Side-chain changes in a nanobody designed against an N-acetyltransferase

The target was an N-acetyltransferase from Nocardioidaceae: MRLPATVATERLTLDLILPDEAARMVAATPDGRDPRWHPDYPRQDDRDAASMVKGSDAGAGWGPRHVTRTFDGLVFGSIGFFGPPAPADDGVDEAEIGYGLVADARGRGVATEAVRALLAQADALGVRVRASVLPDNAASIRVLAKCGFTELRGANEDGELVMARPLRSPG

The starting nanobody, numbered sequentially along its chain, was: QVQLQESGGGLVQPGGSLRLSCAASGFTFWLRAWRWYRQAPGEEREFVAFIRWRGGSTNYADSVKGRFTISRDNGKNTLYLQMNSLKPEDTAVYFCVASLGGGERSWGQGTQVTVSS

Predicted complex (target, then binder):
Amino acid sequence: MRLPATVATERLTLDLILPDEAARMVAATPDGRDPRWHPDYPRQDDRDAASMVKGSDAGAGWGPRHVTRTFDGLVFGSIGFFGPPAPADDGVDEAEIGYGLVADARGRGVATEAVRALLAQADALGVRVRASVLPDNAASIRVLAKCGFTELRGANEDGELVMARPLRSPG
Amino acid sequence: QVQLQESGGGLVQPGGSLRLSCAASGFTFWLRAWRWYRQAPGEEREFVAFIRWRGGSTNYADSVKGRFTISRDNGKNTLYLQMNSLKPEDTAVYFCVASLGGGERSWGQGTQVTVSS
Repeated sequence: MRLPATVATERLTLDLILPDEAARMVAATPDGRDPRWHPDYPRQDDRDAASMVKGSDAGAGWGPRHVTRTFDGLVFGSIGFFGPPAPADDGVDEAEIGYGLVADARGRGVATEAVRALLAQADALGVRVRASVLPDNAASIRVLAKCGFTELRGANEDGELVMARPLRSPG
Repeated sequence: QVQLQESGGGLVQPGGSLRLSCAASGFTFWLRAWRWYRQAPGEEREFVAFIRWRGGSTNYADSVKGRFTISRDNGKNTLYLQMNSLKPEDTAVYFCVASLGGGERSWGQGTQVTVSS
């Protein structure tokens, strides 16, 4: 199963992070910064996600992506899957989504818009999407609820609530 | 396929320290979390420590809290276990375990730690 290298929304461009840029994100040197990066990007969680990018195929599109404001090219977050889909216990192919934005970009519907765009891609391939969120992260729980993550699965091994979005019919 | 190779085990006196390493290679999946397990002769495998790959939150078995520290360097795909104040009861084969984004776990071959005078 393959996802497109670029996913566009009304306001956003979600481009796969490729190995050369991932290396600069992980190195975190001042002279390695892309001038398009928001001053607070990458966050530590973005660097951690980027550290997994090893091949030019970027996990067949299931890797991390920049969250980019299309009109001016500012990069201010990341979104993506923690790997390609695999069968869950019930045999349904499932992938885990993660995302985050720099602080001053939050509260503007950006996370919801980005998540919905990747959910549409997963729906087209018959892939169920789950997320893990700390119980006190009300903002992320709200985004996930708005995006239809209504299946509550309890806590995972690290104490995060696991929420899944029931699979929709291919469109 | 992810392959894991532990190192740093050995013989140490009680009260001593060791640092274990685990190198990961063969990436076709994103890591979700890292763990250390141990197994003493004739015993079941026992959880030791956990670190989430993103964000780095940690958890420890009660028997090692305050003495062991799990850490990772995601840029080098390497997991560490710093073991201080070692006791004879810590004698075991130590395994690193990688939890993959697809839900699978991959296990290393193990490294022997022996705490004896």

All structures and all shifts in binding came from computation, not from measurement.

The first round made the substitution p.Phe50Tyr in the nanobody's CDR2, and predicted binding was essentially unchanged. The starting design could not be placed reliably on the target, so there were no old contacts to compare. The new tyrosine lay against target Asp158, but its added hydroxyl brought no evident advantage. The starting sequence remained the working design, the one on which the next edits were built.

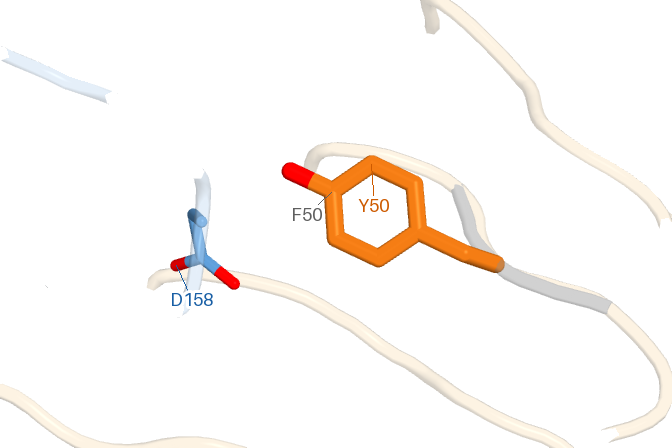
The p.Phe50Tyr site near target Asp158, with the old binder overlaid on the new pose, the old side chain gray, the new one orange and target residues blue. These views use one predicted model apiece and draw its polar contacts as dashes; the text goes by what most predictions agree on, which may be fewer bonds.

Round two changed three CDR2 neighbors, p.Arg52Asn/p.Trp53Val/p.Arg54Gln, and computed binding went down. Two positive charges and a large aromatic ring disappeared together. Neither version had a dependable pose, so contacts could not explain the result, and the substitutions were dropped.

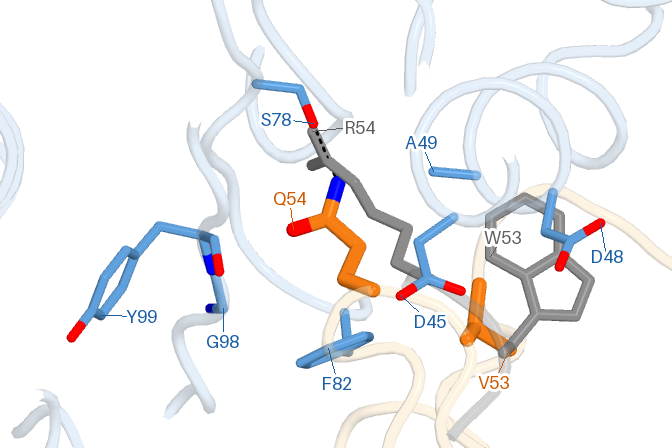
Overlay for p.Trp53Val/p.Arg54Gln, with target residues including Asp45, Asp48 and Phe82.

Round three moved to CDR3 with p.Gly102Leu/p.Glu104Arg/p.Arg105Lys, and predicted binding was improved. Where there had been no trustworthy placement, Leu102 now rested against target Arg130, Arg104 hydrogen-bonded to the backbone of target Pro87, and Lys105 formed a salt bridge with target Glu157. Trading a negative charge for a positive one plausibly suited this acidic surface, although no single substitution could be given the credit. All three entered the working design.

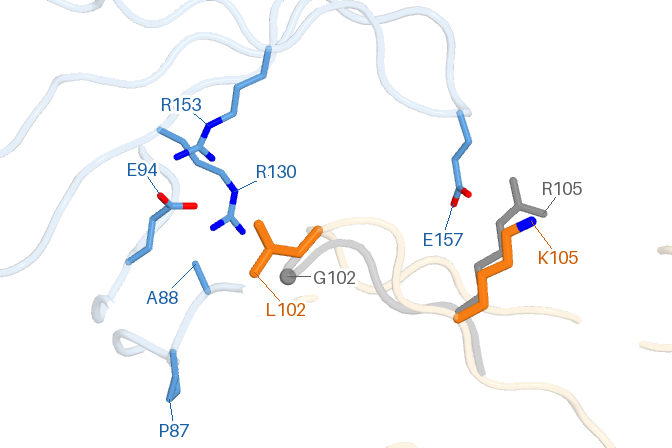
Overlay for p.Gly102Leu/p.Arg105Lys, with target residues including Pro87, Ala88, Arg130 and Glu157.

Next came p.Leu102Tyr in the same loop, which was predicted to impair binding severely. Leucine had leaned on target Arg130, whereas with tyrosine the nanobody no longer had a reliable pose. The longer, rigid ring may have been too much for a space that accommodated leucine. Leu102 stayed.

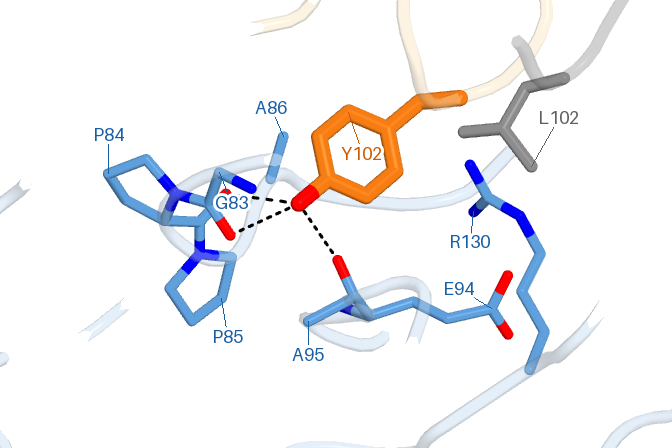
The p.Leu102Tyr site, with target residues including Pro84, Glu94 and Arg130.

With p.Arg54Phe in CDR2, in round five, computed binding went up. Arginine had touched target Asp45 and Phe82 without forming a salt bridge. Phenylalanine lay against target Asp48, Ala49, Met52 and Phe82, suggesting that this patch rewarded nonpolar packing despite its aspartates. Elsewhere, nanobody Trp30 gained both packing and a backbone-to-backbone hydrogen bond with target Phe82. Phe54 was carried forward.

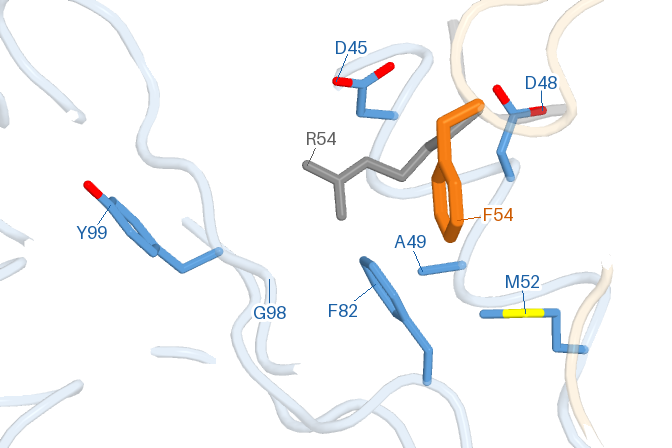
The p.Arg54Phe site among target Asp45, Asp48, Ala49, Met52 and Phe82.

Round six, p.Gly101Val in CDR3, left predicted binding about the same. Glycine had only grazed target Arg130, and the larger valine did no more. Nanobody Trp30 lost its hydrogen bond and packing with target Phe82, and nanobody Arg32 lost a hydrogen bond to target Ser132, without an evident net cost. The working design kept its glycine.

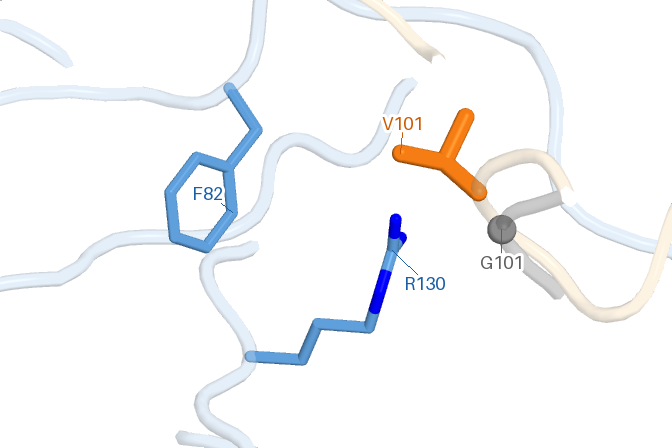
The p.Gly101Val site with target Phe82 and Arg130.

Round seven altered all three loops through p.Phe27Glu/p.Trp53Lys/p.Leu102Gly, and predicted binding was greatly reduced. Beforehand, Phe27 had brushed target Lys54, Trp53 had lain on target Met52, and Leu102 had fitted against target Ala88 and Arg130. Afterward, no credible pose remained. Removing three hydrophobic side chains probably cost too much packing, though their separate shares were unknown. The set was discarded.

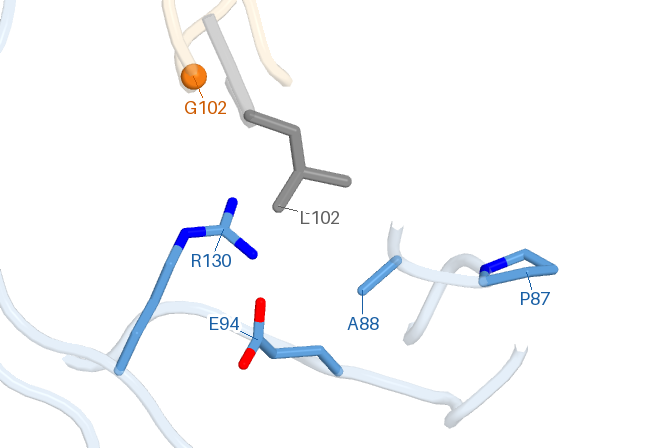
The p.Leu102Gly site, overlaid on the earlier pose, with target Pro87, Ala88, Glu94 and Arg130.

In round eight, p.Arg52Tyr in CDR2 was predicted to impair binding. Arginine had made a salt bridge with target Glu160, and the tyrosine variant could not be positioned with confidence. A neutral ring could not supply that charge pairing, which was a likely reason for the decline. Arg52 was retained.

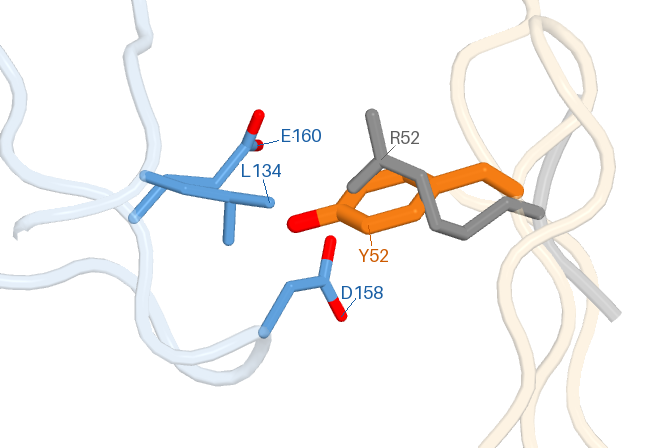
The p.Arg52Tyr site with target Leu134, Asp158 and Glu160.

Round nine brought p.Thr28Ile in CDR1, and predicted binding was improved. Threonine had scarcely reached target Pro84. Isoleucine settled against target Lys54, perhaps using the hydrocarbon part of that side chain, while nanobody Phe27 came to rest on target Pro84. The added packing apparently outweighed the loss of the hydrogen bonds from nanobody Trp30 to target Phe82 and from nanobody Arg32 to target Ser132. Ile28 joined the working design.

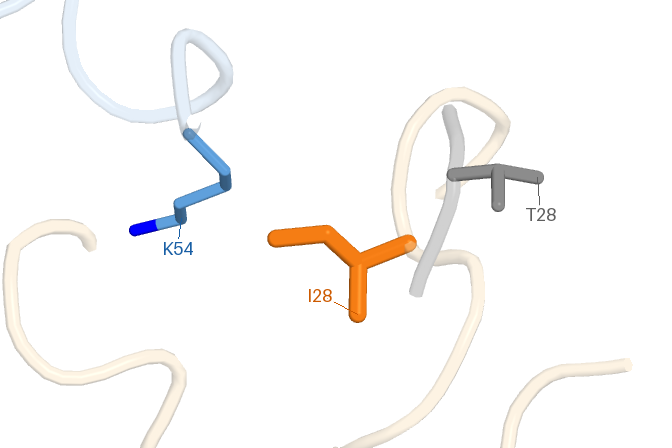
Overlay for p.Thr28Ile beside target Lys54.

Next door in CDR1, p.Phe27Gln left computed binding roughly level. The ring's contact with target Pro84 vanished and glutamine found no lasting partner, while nanobody Trp30 gained a hydrogen bond to the backbone of target Phe82. Either those changes offset each other or the ring had contributed little. The substitution was not adopted.

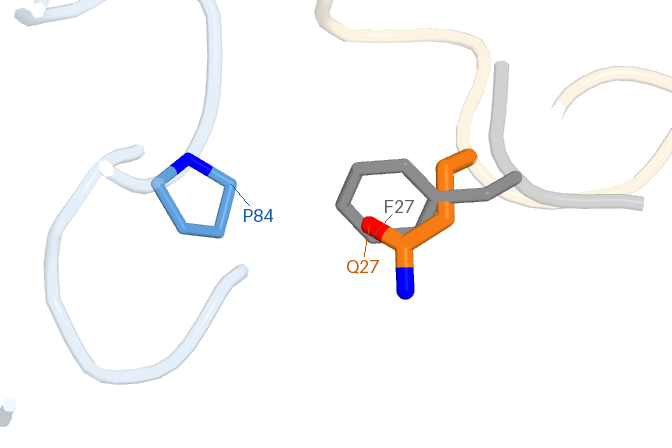
The p.Phe27Gln site beside target Pro84.

Round eleven made the CDR3 substitution p.Leu102Pro, and computed binding went down. Leucine had contacted both Ala88 and Arg130 of the target, but proline kept only Arg130. Nanobody Arg104 also lost a salt bridge with target Asp89, so proline's constrained backbone may have reshaped the loop. The backbone bond between nanobody Trp30 and target Phe82 returned, but did not make up the difference. Leucine was kept.

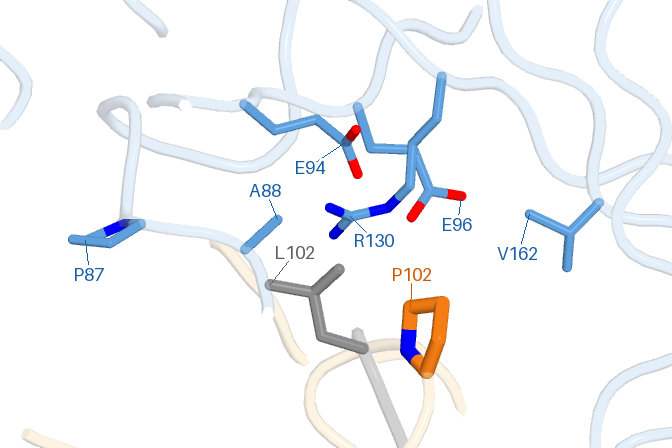
The p.Leu102Pro site, with target residues including Pro87, Ala88 and Arg130.

After p.Gly55Ser in CDR2, in round twelve, predicted binding was sharply reduced. The glycine backbone had hydrogen-bonded to target Asp45 and Asp48, and with serine the whole placement became uncertain. Having no side chain, glycine may have allowed a close approach or a backbone turn that serine could not match. It remained in the working design.

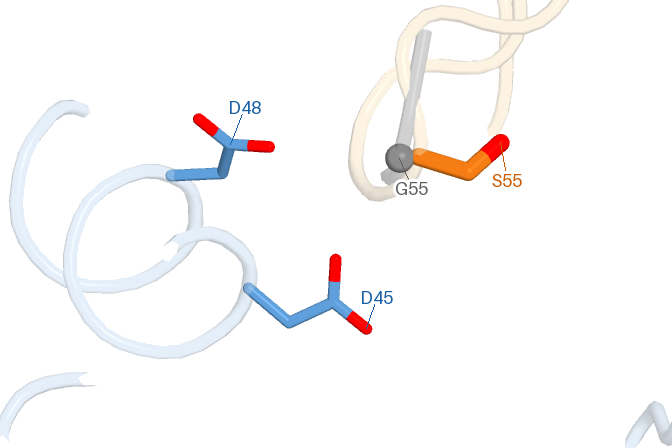
The p.Gly55Ser site with target Asp45 and Asp48.

Round thirteen introduced p.Arg32His in CDR1, a change predicted to impair binding. Both side chains lay against target Phe82, but arginine's salt bridge with target Glu96 became a hydrogen bond. Histidine, shorter and mostly uncharged, was presumably a poorer partner for that carboxylate. Nanobody Phe29 also lost touch with target Ala58, although nanobody Trp30 regained its backbone bond to target Phe82. Arg32 stayed.

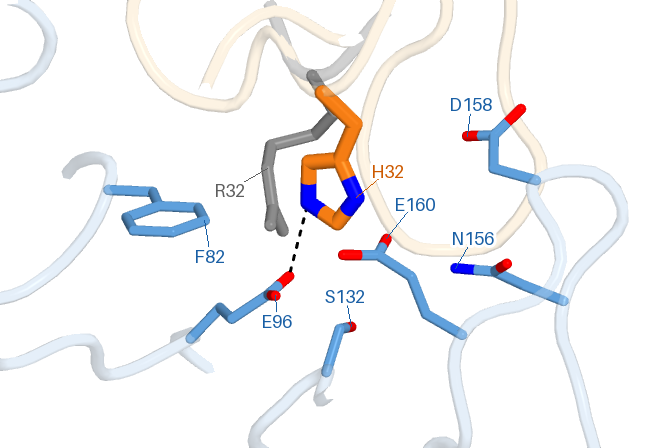
The p.Arg32His site, with target residues including Phe82, Glu96 and Ser132.

Round fourteen combined p.Arg32Gly/p.Arg35Gln/p.Leu102Val across CDR1 and CDR3, and computed binding went down steeply. Arg32 had paired with target Glu96 and touched target Phe82. Arg35 had formed a salt bridge with target Asp158 and a hydrogen bond to the backbone of target Glu157, while Leu102 had contacted target Ala88 and Arg130. The variant had no convincing pose and was set aside. Losing two charge pairs was a plausible cause, but it could not be separated from shortening the leucine.

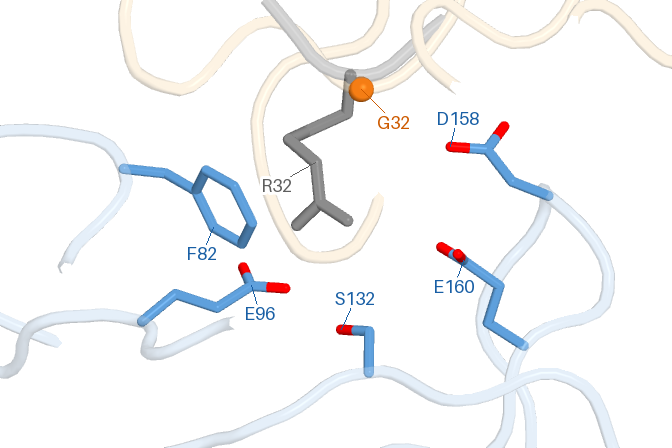
The p.Arg32Gly site, overlaid on the earlier pose, with target residues including Phe82, Glu96 and Asp158.

In round fifteen, p.Phe54Arg put the original residue back into CDR2, and predicted binding was reduced. Arginine preserved phenylalanine's contacts with target Asp45, Asp48 and Phe82 but lost those with Ala49 and Met52. Nanobody Trp53 exchanged its hydrogen bond to the backbone of target Asp48 for packing against Asp48 and Ala49, and the backbone bond from nanobody Trp30 to target Phe82 reappeared. This again suggested a nonpolar preference at position 54, and the reversal was rejected.

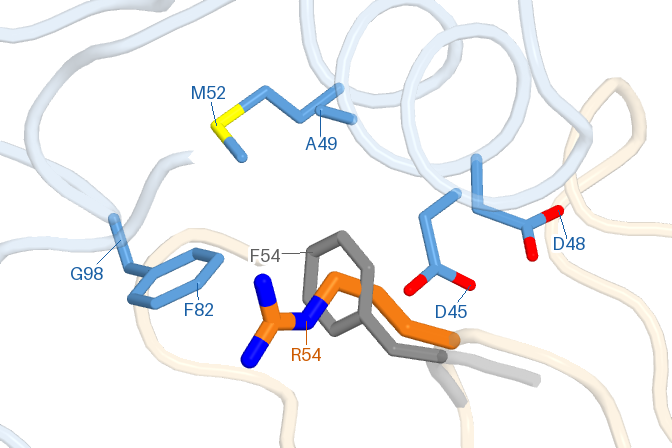
The p.Phe54Arg site among target Asp45, Asp48, Ala49, Met52 and Phe82.

At the same position, p.Phe54Ile was predicted to improve binding. Isoleucine gave up target Met52 but still met target Asp45, Asp48, Ala49 and Phe82. Nanobody Arg35, Arg52 and Trp53 gained packing against target Glu157, Glu160 and Asp48, respectively, although Arg35 lost its hydrogen bond to the Glu157 backbone. A more compact hydrophobic side chain may have let the surrounding residues sit closer. The working design took on Ile54.

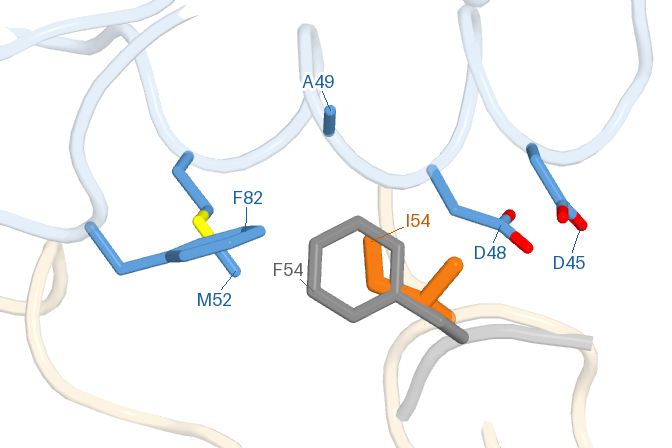
The p.Phe54Ile site with target Asp45, Asp48, Ala49, Met52 and Phe82.

Round seventeen made p.Phe29Leu in CDR1, and computed binding went down. Phenylalanine had spread across target Met52, Val53, Ala58, Gly59, Gly63 and Gly83, whereas leucine reached only Met52 and Pro84. A broad, flat ring seemed better suited to this glycine-rich surface. Nanobody Arg32 gained a salt bridge with target Glu160 and Trp30 recovered its backbone bond, but nanobody Arg35 and Arg52 lost their recently acquired packing. Phe29 was retained.

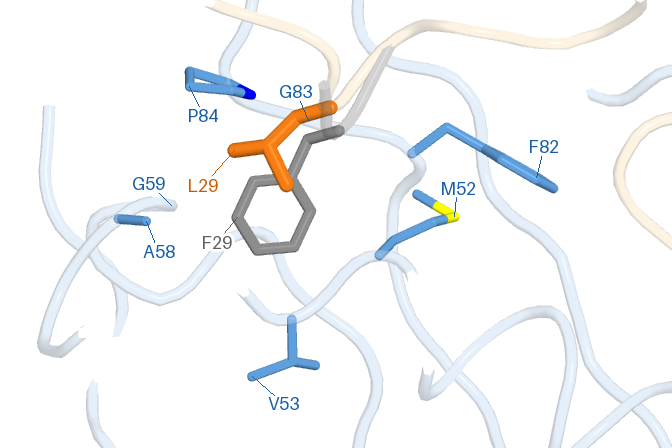
The p.Phe29Leu site, with target residues including Met52, Val53, Ala58, Gly59 and Pro84.

In round eighteen, p.Arg104Ala in CDR3 was predicted to impair binding greatly. Arginine had provided a hydrogen bond to the backbone of target Pro87 and a salt bridge with target Asp89. Alanine made no persistent contact, and the return of nanobody Trp30's backbone bond to target Phe82 did not compensate. This isolated Arg104 as important, probably for both its reach and its charge, and it stayed.

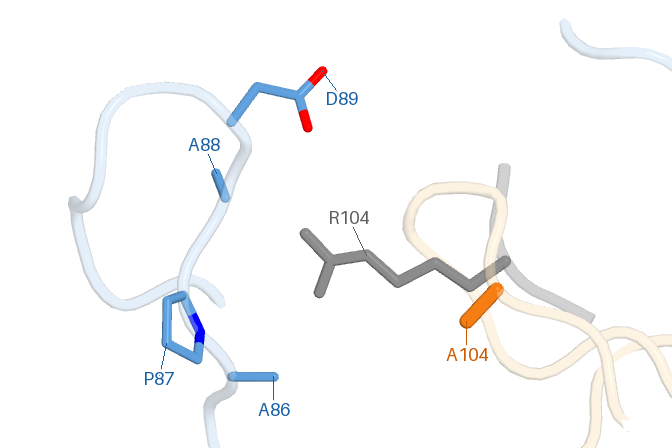
The p.Arg104Ala site beside target Ala86, Pro87, Ala88 and Asp89.

The best design overall was therefore the one from round sixteen, carrying p.Thr28Ile/p.Arg54Ile/p.Gly102Leu/p.Glu104Arg/p.Arg105Lys. Its predicted binding was greatly improved over the start, and its interface was modelled with confidence.

Its sequence was: QVQLQESGGGLVQPGGSLRLSCAASGFIFWLRAWRWYRQAPGEEREFVAFIRWIGGSTNYADSVKGRFTISRDNGKNTLYLQMNSLKPEDTAVYFCVASLGLGRKSWGQGTQVTVSS

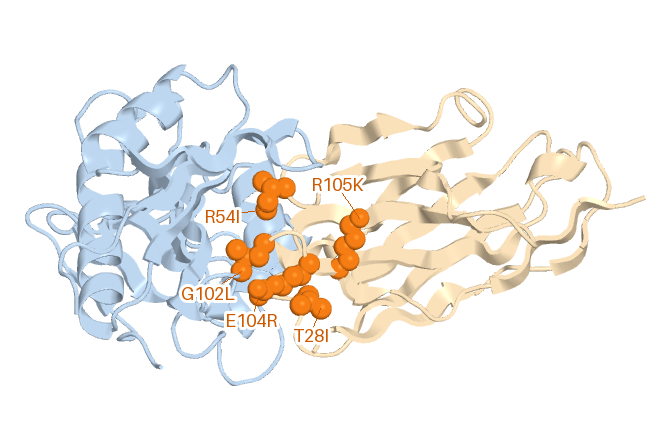
The whole final complex, with the target pale blue, the nanobody pale orange and side chains that differ from the start as orange spheres.

Taken together, the predictions favored long, positively charged side chains wherever they could pair with the target's carboxylates. Single substitutions supported nanobody Arg104 opposite target Asp89, Arg32 opposite target Glu96, and Arg52 opposite target Glu160. Nanobody Arg35 and Lys105 engaged the target's acidic patch at Glu157 and Asp158, and framework Arg72 paired with target Asp48, though none of these three was tested alone.

The predictions also favored hydrophobic side chains of particular shapes on the nanobody: an aromatic ring at 29, isoleucine at 28 and 54, and leucine at 102. Trp30 and Trp53 added packing and hydrogen bonds in the final model, and glycine was strongly preferred over serine at 55. The single changes tried at 27, 50 and 101 made little difference.

What the predictions argued against was removing paired arginines, shrinking the ring at 29, adding a side chain at 55, or putting tyrosine or proline at 102. Nearby aspartates were not enough to make arginine the preferred residue at 54. Nor was one hydrogen bond a dependable guide, since the backbone bond from nanobody Trp30 to target Phe82 accompanied both gains and losses. The favored binder kept its salt bridges and its close nonpolar packing at the same time.